The target is a bacterial carrier domain-containing protein.

Target sequence: MTLDRNNLLNYFQKHMGLDTHEIDDETRLFSSGLLDSFSMVDLIFFIEENAKFRVKPTEVNLDNLDSIQRILNFTQARGE

Starting nanobody, numbered sequentially along the chain: DVQLVESGGGLVQPGGSLRLSCAASGDIIIFDDMGWYRQAPGKQRELVATIYRDGSTKYADSVKGRFTISRDNAKNTVYLQMNSLRPEDTAVYYCNAIRIDDGGSFLHYWGQGTLVTVSS

Predicted starting complex, target first:
């Protein structure tokens, strides 16, 4: 099962307490300080549970994960 | 390469205390953030406590007021003081440390875990 925008927003709201009314798909999540480094660790676990792939250590970075759009692009590219 | 090694787990009566330690072995690395996860049999792993480079801390609601995280940067070590222990605190406790490099990569390191059993 691939991640979609609604799954991801629900995850951020429920498990990280992020106010999803104040963010859009381009909002920087980690470099802005909205989410901390342990939130990235937990996000990786969430991605691996909800997709059929393992995230490589070299893929754990801001280029892939620092916004909703980046996360969606990353998971869609790996799901193919 | 770097390995995190936990110690201090064991069997304790409800209401008792334990102090967990986690020290890096191998190459010397200055970690940005450090923390503790735990996993009970048949349950999902949960983040218990975190301590950041600036010394600030966060705790899971289930442990607030009972657990205290601290770090000794000179020894590259993180500690978890666990007081007023309850049977539901029984789990394998895992140390986690994170280094954020200049390129925006989040390098994370895990220990092998130490078992804490709280039982009468």
């Amino acid at each position: 099962m691939t991640l979609d925008r609604n799954n991801l927003l629900n995850y951020f709201q429920k498990h990280m307490g992020l106010d999803t009314h104040e963010i859009d798909d381009e909002t920087r999540l980690f470099s802005s300080g909205l989410l901390d480094s342990f939130s990235m660790v937990d996000l990786i676990f969430f991605i691996e549970e909800n997709a059929k792939f393992r995230v490589k250590p070299t893929e754990v970075n801001l280029d892939n994960l620092d916004s909703i759009q980046r996360i969606l692009n990353f998971t869609q590219a790996r799901g193919e | 390469d770097v390995q995190l090694v936990e110690s201090g787990g064991g069997l304790v009566q409800p209401g008792g205390s334990l102090r967990l330690s986690c020290a890096a072995s191998g190459d010397i690395i200055i970690f940005d953030d450090m923390g503790w996860y735990r996993q009970a049999p048949g349950k999902q792993r949960e983040l218990v406590a975190t301590i950041y480079r600036d010394g600030s801390t966060k705790y899971a609601d289930s442990v607030k007021g009972r657990f205290t995280i601290s770090r000794d940067n000179a020894k590259n070590t993180v500690y978890l003081q666990m007081n007023s222990l309850r049977p539901e605190d029984t789990a394998v406790y895992y140390c986690n440390a994170i280094r954020i490099d200049d390129g925006g990569s989040f390098l994370h390191y895990w220990g092998q875990g130490t078992l804490v059993t709280v039982s009468s």

Every structure and outcome here comes from computation, and none reflects a measured affinity.

Problem: The nanobody's Met34, in CDR1, grazes target Phe38. Its Phe106, in CDR3, packs against target Ser37, Met40 and Leu62 and makes a backbone hydrogen bond with Val60. What do Met34Trp and Phe106Tyr do together?

Solution: Predicted affinity rises sharply, and this mutant becomes the baseline. Both new residues keep their predecessors' contacts, so the contacts explain little, and neither swap can take sole credit.

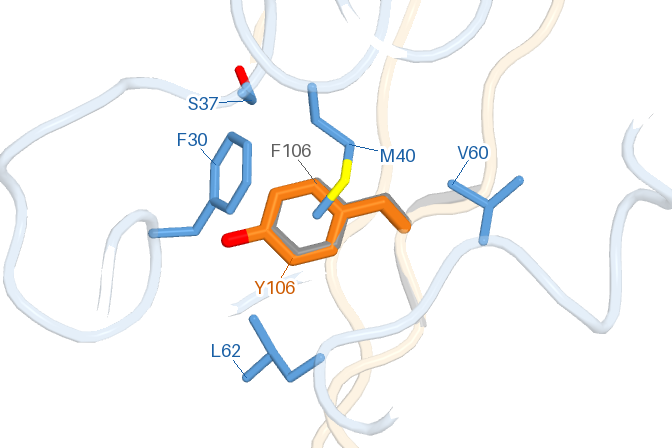
Phe106Tyr beside target Phe30, Ser37, Met40, Val60 and Leu62, with the old side chain gray, the new one orange and target residues blue. These views use one predicted model apiece and draw its polar contacts as dashes; the discussion ignores those that don't recur across predictions.

Problem: Ile98, in CDR3, rests on target Ser37, Phe38 and Val41, and Tyr106 on target Ser37, Met40 and Leu62. How does Ile98Leu with Tyr106Arg fare?

Solution: Predicted binding is much weaker, and the baseline stands. No reliable pose emerges. Charged arginine may suit this largely nonpolar patch poorly, though leucine's different branching could also matter.

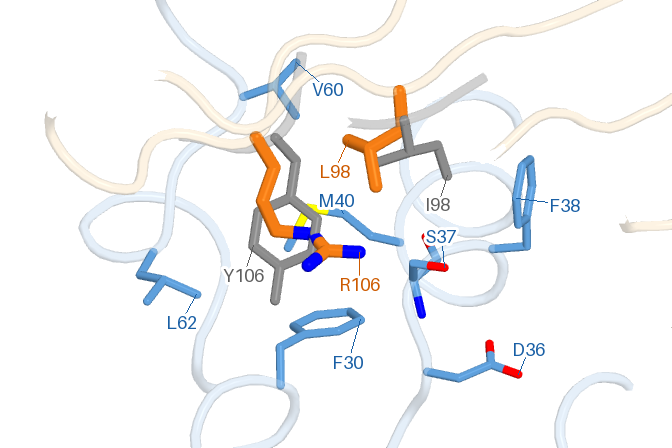
Tyr106Arg and Ile98Leu with target Ser37, Phe38, Met40 and Leu62.

Problem: In CDR3, Asn96 brushes target Phe38 and Val41, while Ser105 brushes target Val60 and Asn61. What follows from Asn96Ala and Ser105Asn?

Solution: Predicted affinity rises, and both swaps join the baseline. Ala96 packs on target Phe38 and Asn105 hydrogen-bonds to target Asn61, although the binder's Tyr52 loses its packing on Phe38. Either the nonpolar methyl beside the ring or the new bond could contribute.

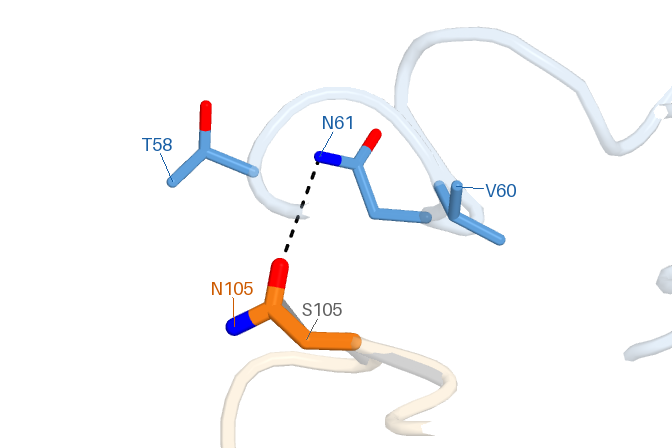
Ser105Asn with target Thr58, Val60 and Asn61.

Problem: Ala96 now sits against target Phe38, and Asn105 bonds to target Asn61. What happens with Ala96Leu and Asn105Asp?

Solution: Predicted affinity holds about level, so the baseline is retained. Leu96 reaches both Phe38 and Val41 of the target, but Asp105 drops the hydrogen bond. The binder's Tyr52 regains Phe38, while its Tyr37 loses packing on Phe38 and its Ile98 on Val41. Gains and losses may simply cancel.

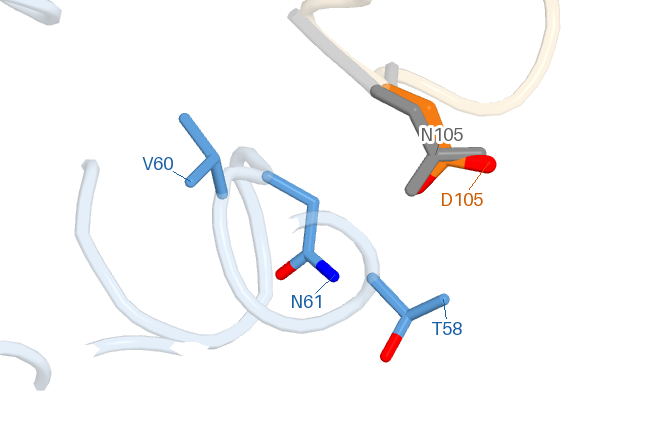
Asn105Asp with target Thr58, Val60 and Asn61.

Problem: Gly35, in CDR1, lies at the edge of target Phe38, and Tyr106 covers target Ser37, Met40 and Leu62. What about Gly35Arg with Tyr106Gly?

Solution: Predicted affinity falls steeply, and neither swap is kept. The complex cannot be modelled with confidence. Arginine may crowd the space near Phe38, while glycine removes an entire packing ring.

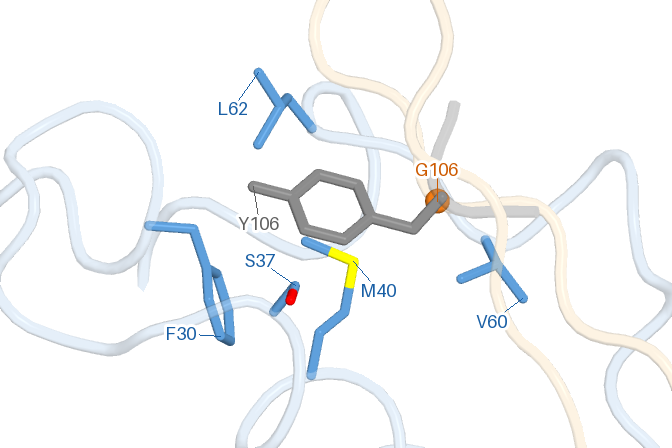
Tyr106Gly with target Phe30, Ser37, Met40, Val60 and Leu62.

Problem: Ile98 and Tyr106 share target Ser37 and between them touch Phe38, Val41, Met40 and Leu62. How does the mutant carrying Ile98Met and Tyr106Ser compare?

Solution: Its predicted binding is far weaker, leaving the baseline in place. Its pose is uncertain. Serine is probably too small to replace a ring, and flexible methionine may fit less snugly than isoleucine.

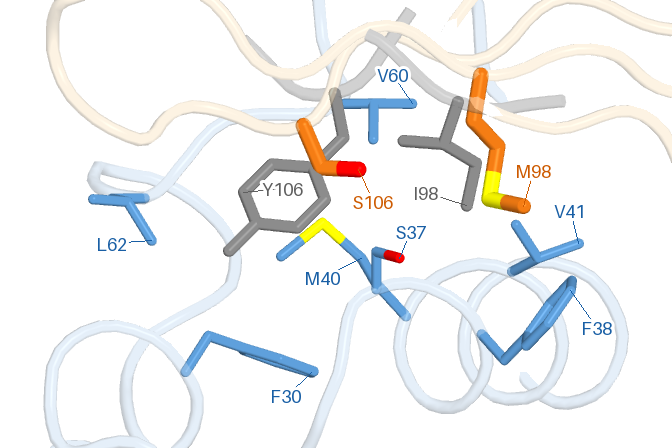
Tyr106Ser and Ile98Met with target Ser37, Phe38, Met40, Val41 and Leu62.

Problem: Gly35 skims target Phe38, and Gly104, in CDR3, forms a backbone hydrogen bond with target Leu62. What do Gly35Val and Gly104Thr bring?

Solution: They bring a large fall in predicted affinity and are dropped. Thr104 keeps the backbone bond and Val35 grazes target Val41, but the nanobody shifts. Its Asp33 and Tyr37 come off Phe38, and Tyr37 loses its hydrogen bond to target Asp42. New contacts, including a salt bridge from binder Arg45 to target Glu48, apparently cannot compensate. A side chain at 35 may displace the binder, though the threonine's part is unresolved.

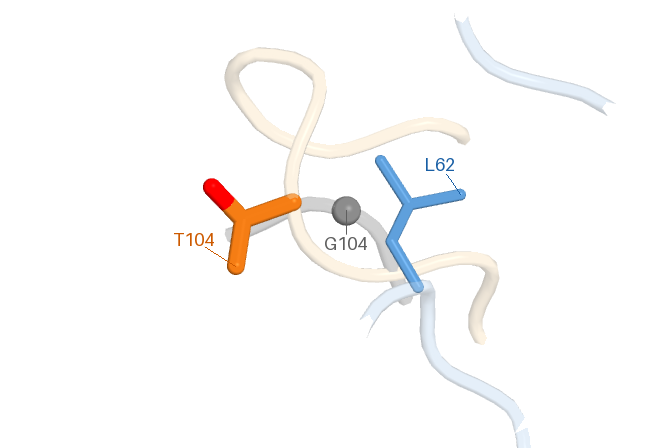
Gly104Thr with target Leu62.

Problem: Asp33, in CDR1, hydrogen-bonds to target Ser37 and packs on Phe38. What is the effect of Asp33Pro?

Solution: Predicted binding becomes much weaker, so aspartate stays. Pro33 still meets Phe38 but has no bond to Ser37. Binder Gly104 also loses its backbone bond with target Leu62, while binder Asn105 gains packing on target Thr58. The missing polar anchor probably matters, as may proline's constraint on the loop.

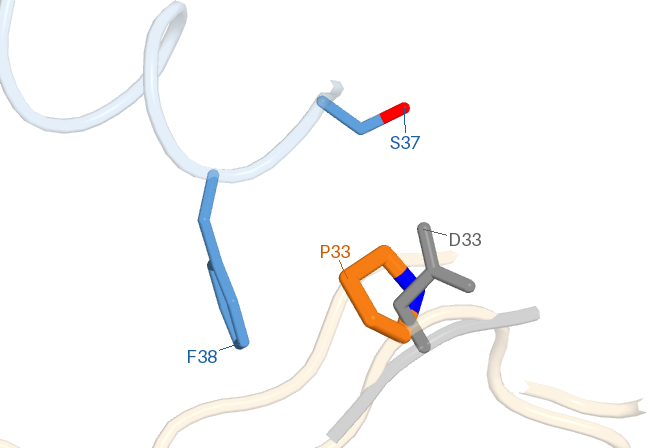
Asp33Pro with target Ser37 and Phe38.

Problem: Trp34 and the CDR3 residue Ala97 each touch target Phe38 only lightly. Where do Trp34Asn and Ala97Tyr lead?

Solution: Predicted affinity falls, and the baseline is unchanged. Asn34 still grazes Phe38, and Tyr97 finds no consistent target contact. The cause may lie in how these residues support the loops, since the contacts reveal little.

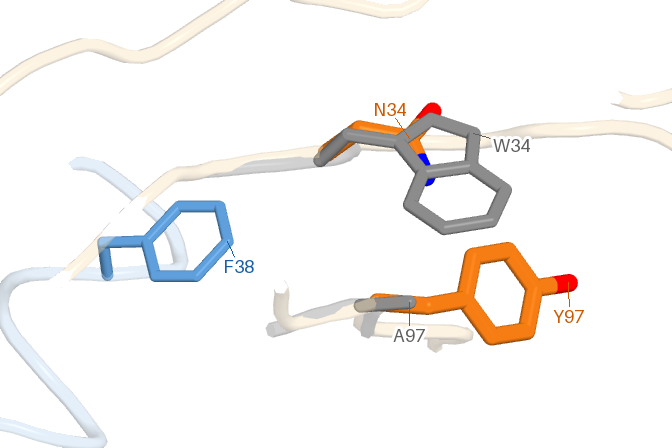
Trp34Asn and Ala97Tyr with target Phe38.

Problem: His108, in CDR3, packs against target Val41. What does His108Ile do?

Solution: Predicted binding is stronger, making this mutant the baseline. Ile108 keeps the Val41 contact, and binder Tyr37 now packs there too. An aliphatic side chain likely suits valine better than polar histidine does. Binder Asn105 loses its bond to target Asn61, which suggests that bond is dispensable.

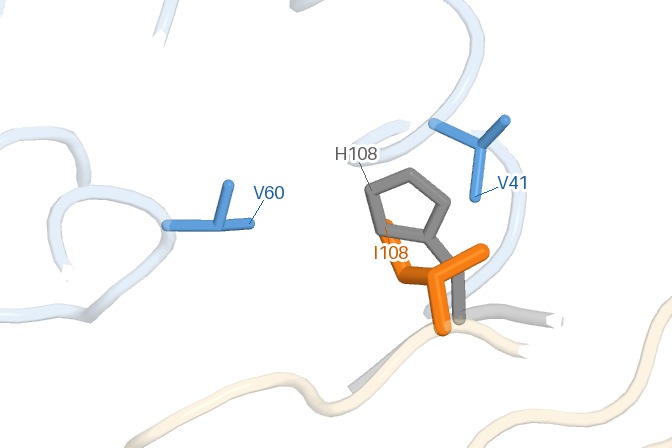
His108Ile with target Val41 and Val60.

Problem: Tyr106 spans target Ser37, Met40 and Leu62, with its backbone bonded to Val60. How does Tyr106Val perform?

Solution: Predicted affinity falls a long way, and tyrosine remains. Val106 keeps the backbone bond and packs on Met40 and Val60, but no longer on Ser37 or Leu62. This lone swap suggests that the site needs a ring's breadth as well as nonpolar character.

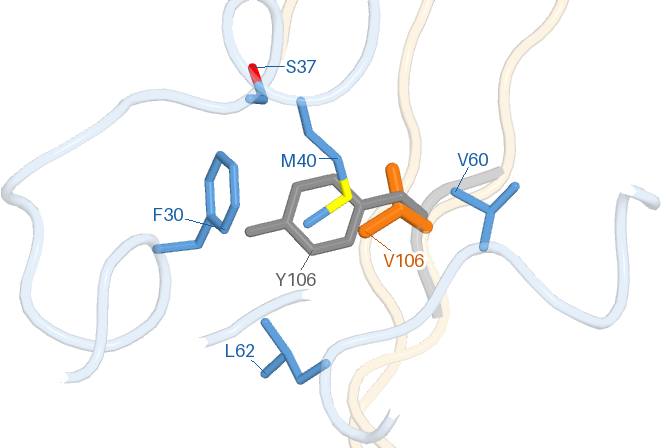
Tyr106Val with target Phe30, Ser37, Met40, Val60 and Leu62.

Problem: Gly35 borders target Phe38, and Ile98 lies on target Ser37, Phe38 and Val41. What comes of Gly35Glu with Ile98Asn?

Solution: The mutant is set aside, with far weaker predicted binding. No dependable pose is found. Both swaps put polar groups near Phe38, where shedding water is probably costly, and glutamate adds bulk too.

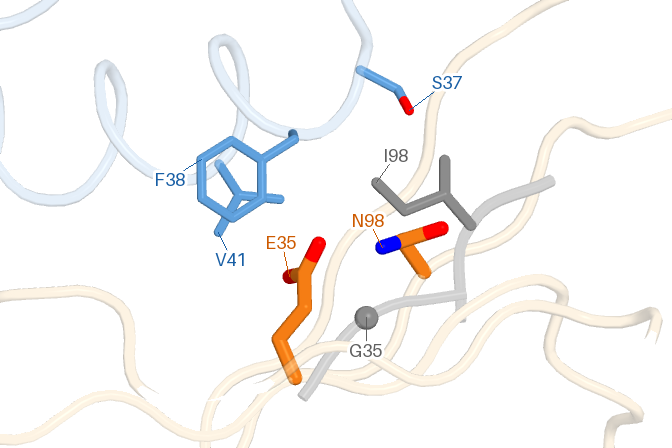
Ile98Asn and Gly35Glu with target Ser37, Phe38 and Val41.

Problem: Ile98 and Ile108 both press on target Val41, with Ile98 also meeting Ser37 and Phe38. What happens with Ile98His and Ile108Val?

Solution: Predicted affinity falls sharply, so both isoleucines stay. The binder's placement becomes uncertain. A polar ring at 98 is the more drastic change, but the shorter side chain at 108 may share the blame.

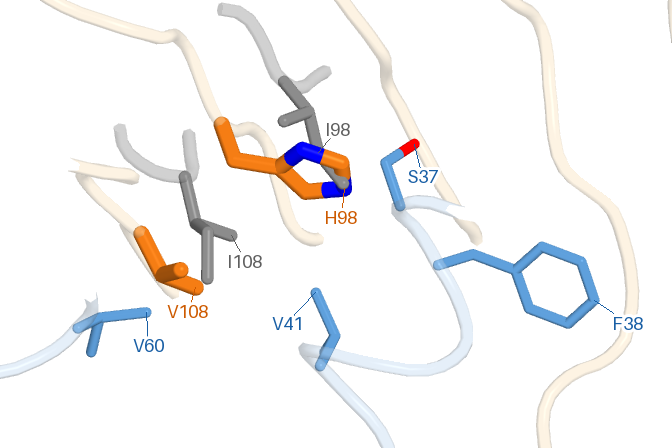
Ile98His and Ile108Val with target Ser37, Phe38, Val41 and Val60.

Problem: Ile98 and Tyr106 meet target Ser37 and its nonpolar neighbors, and Tyr106 makes a backbone bond with target Val60. How do Ile98Ser and Tyr106Met fare?

Solution: Predicted binding is much weaker, and the baseline holds. Ser98 hydrogen-bonds to Ser37 but gives up the packing. Met106 touches Ser37 and Met40 but misses Leu62, and the backbone bonds to target Val60 and Leu62 both vanish. Binder Tyr37 also leaves target Val41, and binder Leu47 leaves Phe38. One new hydrogen bond seems a poor trade for all this.

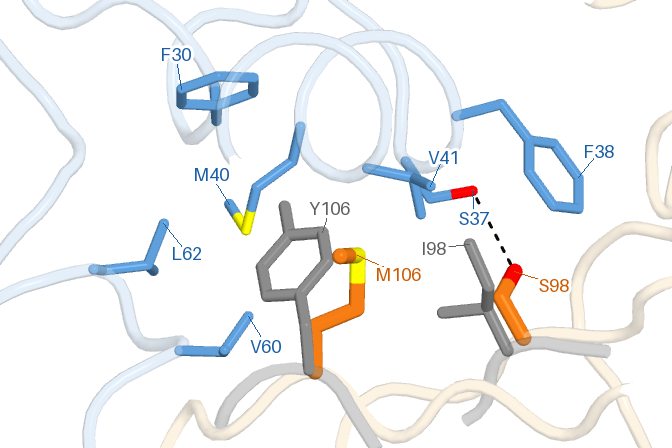
Tyr106Met and Ile98Ser with target Ser37, Phe38, Met40, Val41, Val60 and Leu62.

Problem: Trp34 makes only glancing contact with target Phe38. What does Trp34Tyr do?

Solution: Predicted affinity is essentially unchanged, and the baseline keeps tryptophan. Tyr34 touches Phe38 just as lightly, so either ring appears to serve.

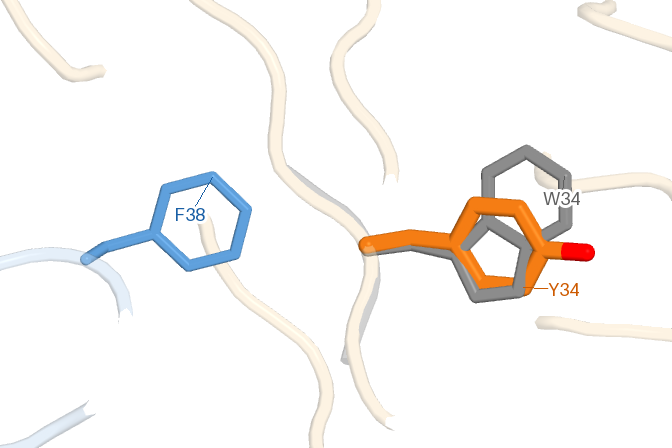
Trp34Tyr with target Phe38.

Problem: Gly35 sits just off target Phe38, and Asn105 now only brushes target Thr58, Val60 and Asn61. What results from Gly35His and Asn105Ser?

Solution: Predicted binding is weaker, and the swaps are discarded. His35 hydrogen-bonds to target Ser37 and packs on Ser37 and Phe38, while Ser105 grazes target Leu62. The pose moves, however, pulling binder Asp33 and Tyr37 off Phe38 and forming new framework contacts with target Glu48 and Glu49. The Gly35Val mutant shifts similarly, which hints that bulk at 35 is responsible.

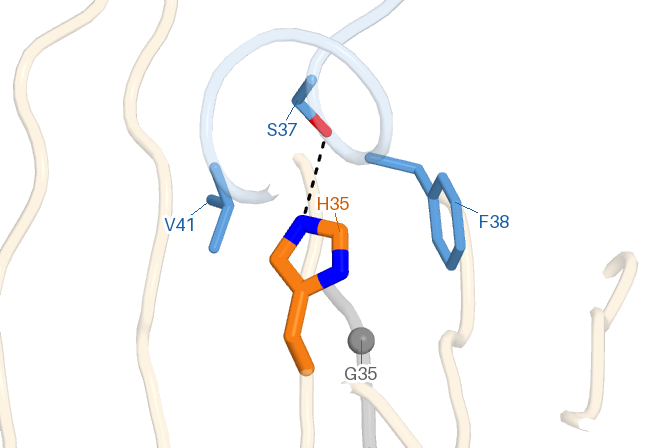
Gly35His with target Ser37, Phe38 and Val41.

Problem: Tyr52, in CDR2, hydrogen-bonds to and packs against target Asp36. What is the effect of Tyr52Leu?

Solution: Predicted affinity stays about the same, and tyrosine is retained. Leu52 loses the bond and scarcely reaches Asp36, so that contact probably contributes little.

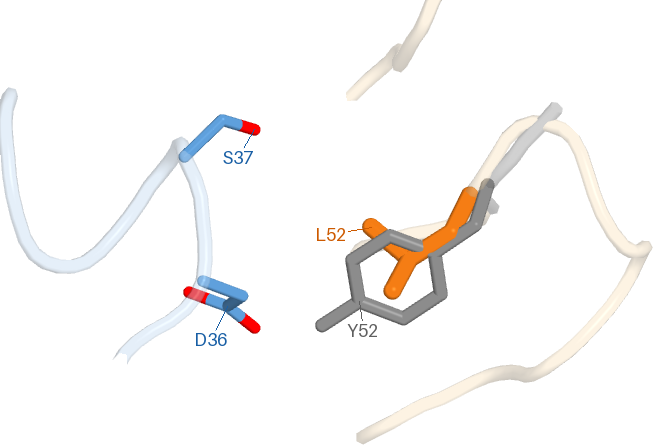
Tyr52Leu with target Asp36 and Ser37.

The best design carries Met34Trp, Asn96Ala, Ser105Asn, Phe106Tyr and His108Ile. Its interface is confidently modelled, and its predicted binding is far stronger than the starting nanobody's.

Final sequence: DVQLVESGGGLVQPGGSLRLSCAASGDIIIFDDWGWYRQAPGKQRELVATIYRDGSTKYADSVKGRFTISRDNAKNTVYLQMNSLRPEDTAVYYCAAIRIDDGGNYLIYWGQGTLVTVSS

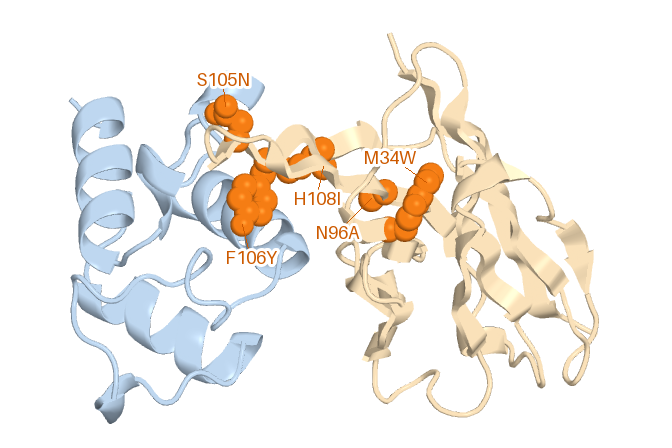
The final complex, with the target pale blue, the binder pale orange and side chains that differ from the start as orange spheres.

The predictions favor a binder that covers the target's helical face at Phe38, Met40, Val41 and Phe45 with nonpolar side chains. Binder Tyr37, Leu47, Thr50, Ala96 and Ile98 surround Phe38, Ile108 meets Val41, and framework Arg45 and Trp110 lie on Phe45. Binder position 106 does best with an aromatic ring spanning target Ser37, Met40 and Leu62.

The favored polar anchors are binder Asp33 to target Ser37, binder Tyr37 to target Asp42, and the backbone bonds from binder 104 and 106 to target Leu62 and Val60. Binder positions 52 and 105 look more forgiving, and 34 accepts tryptophan or tyrosine.

The predictions argue against proline at binder position 33 and nonaromatic residues at 106. They also favor keeping Gly35 and Ile98, although those two are only ever changed alongside another swap.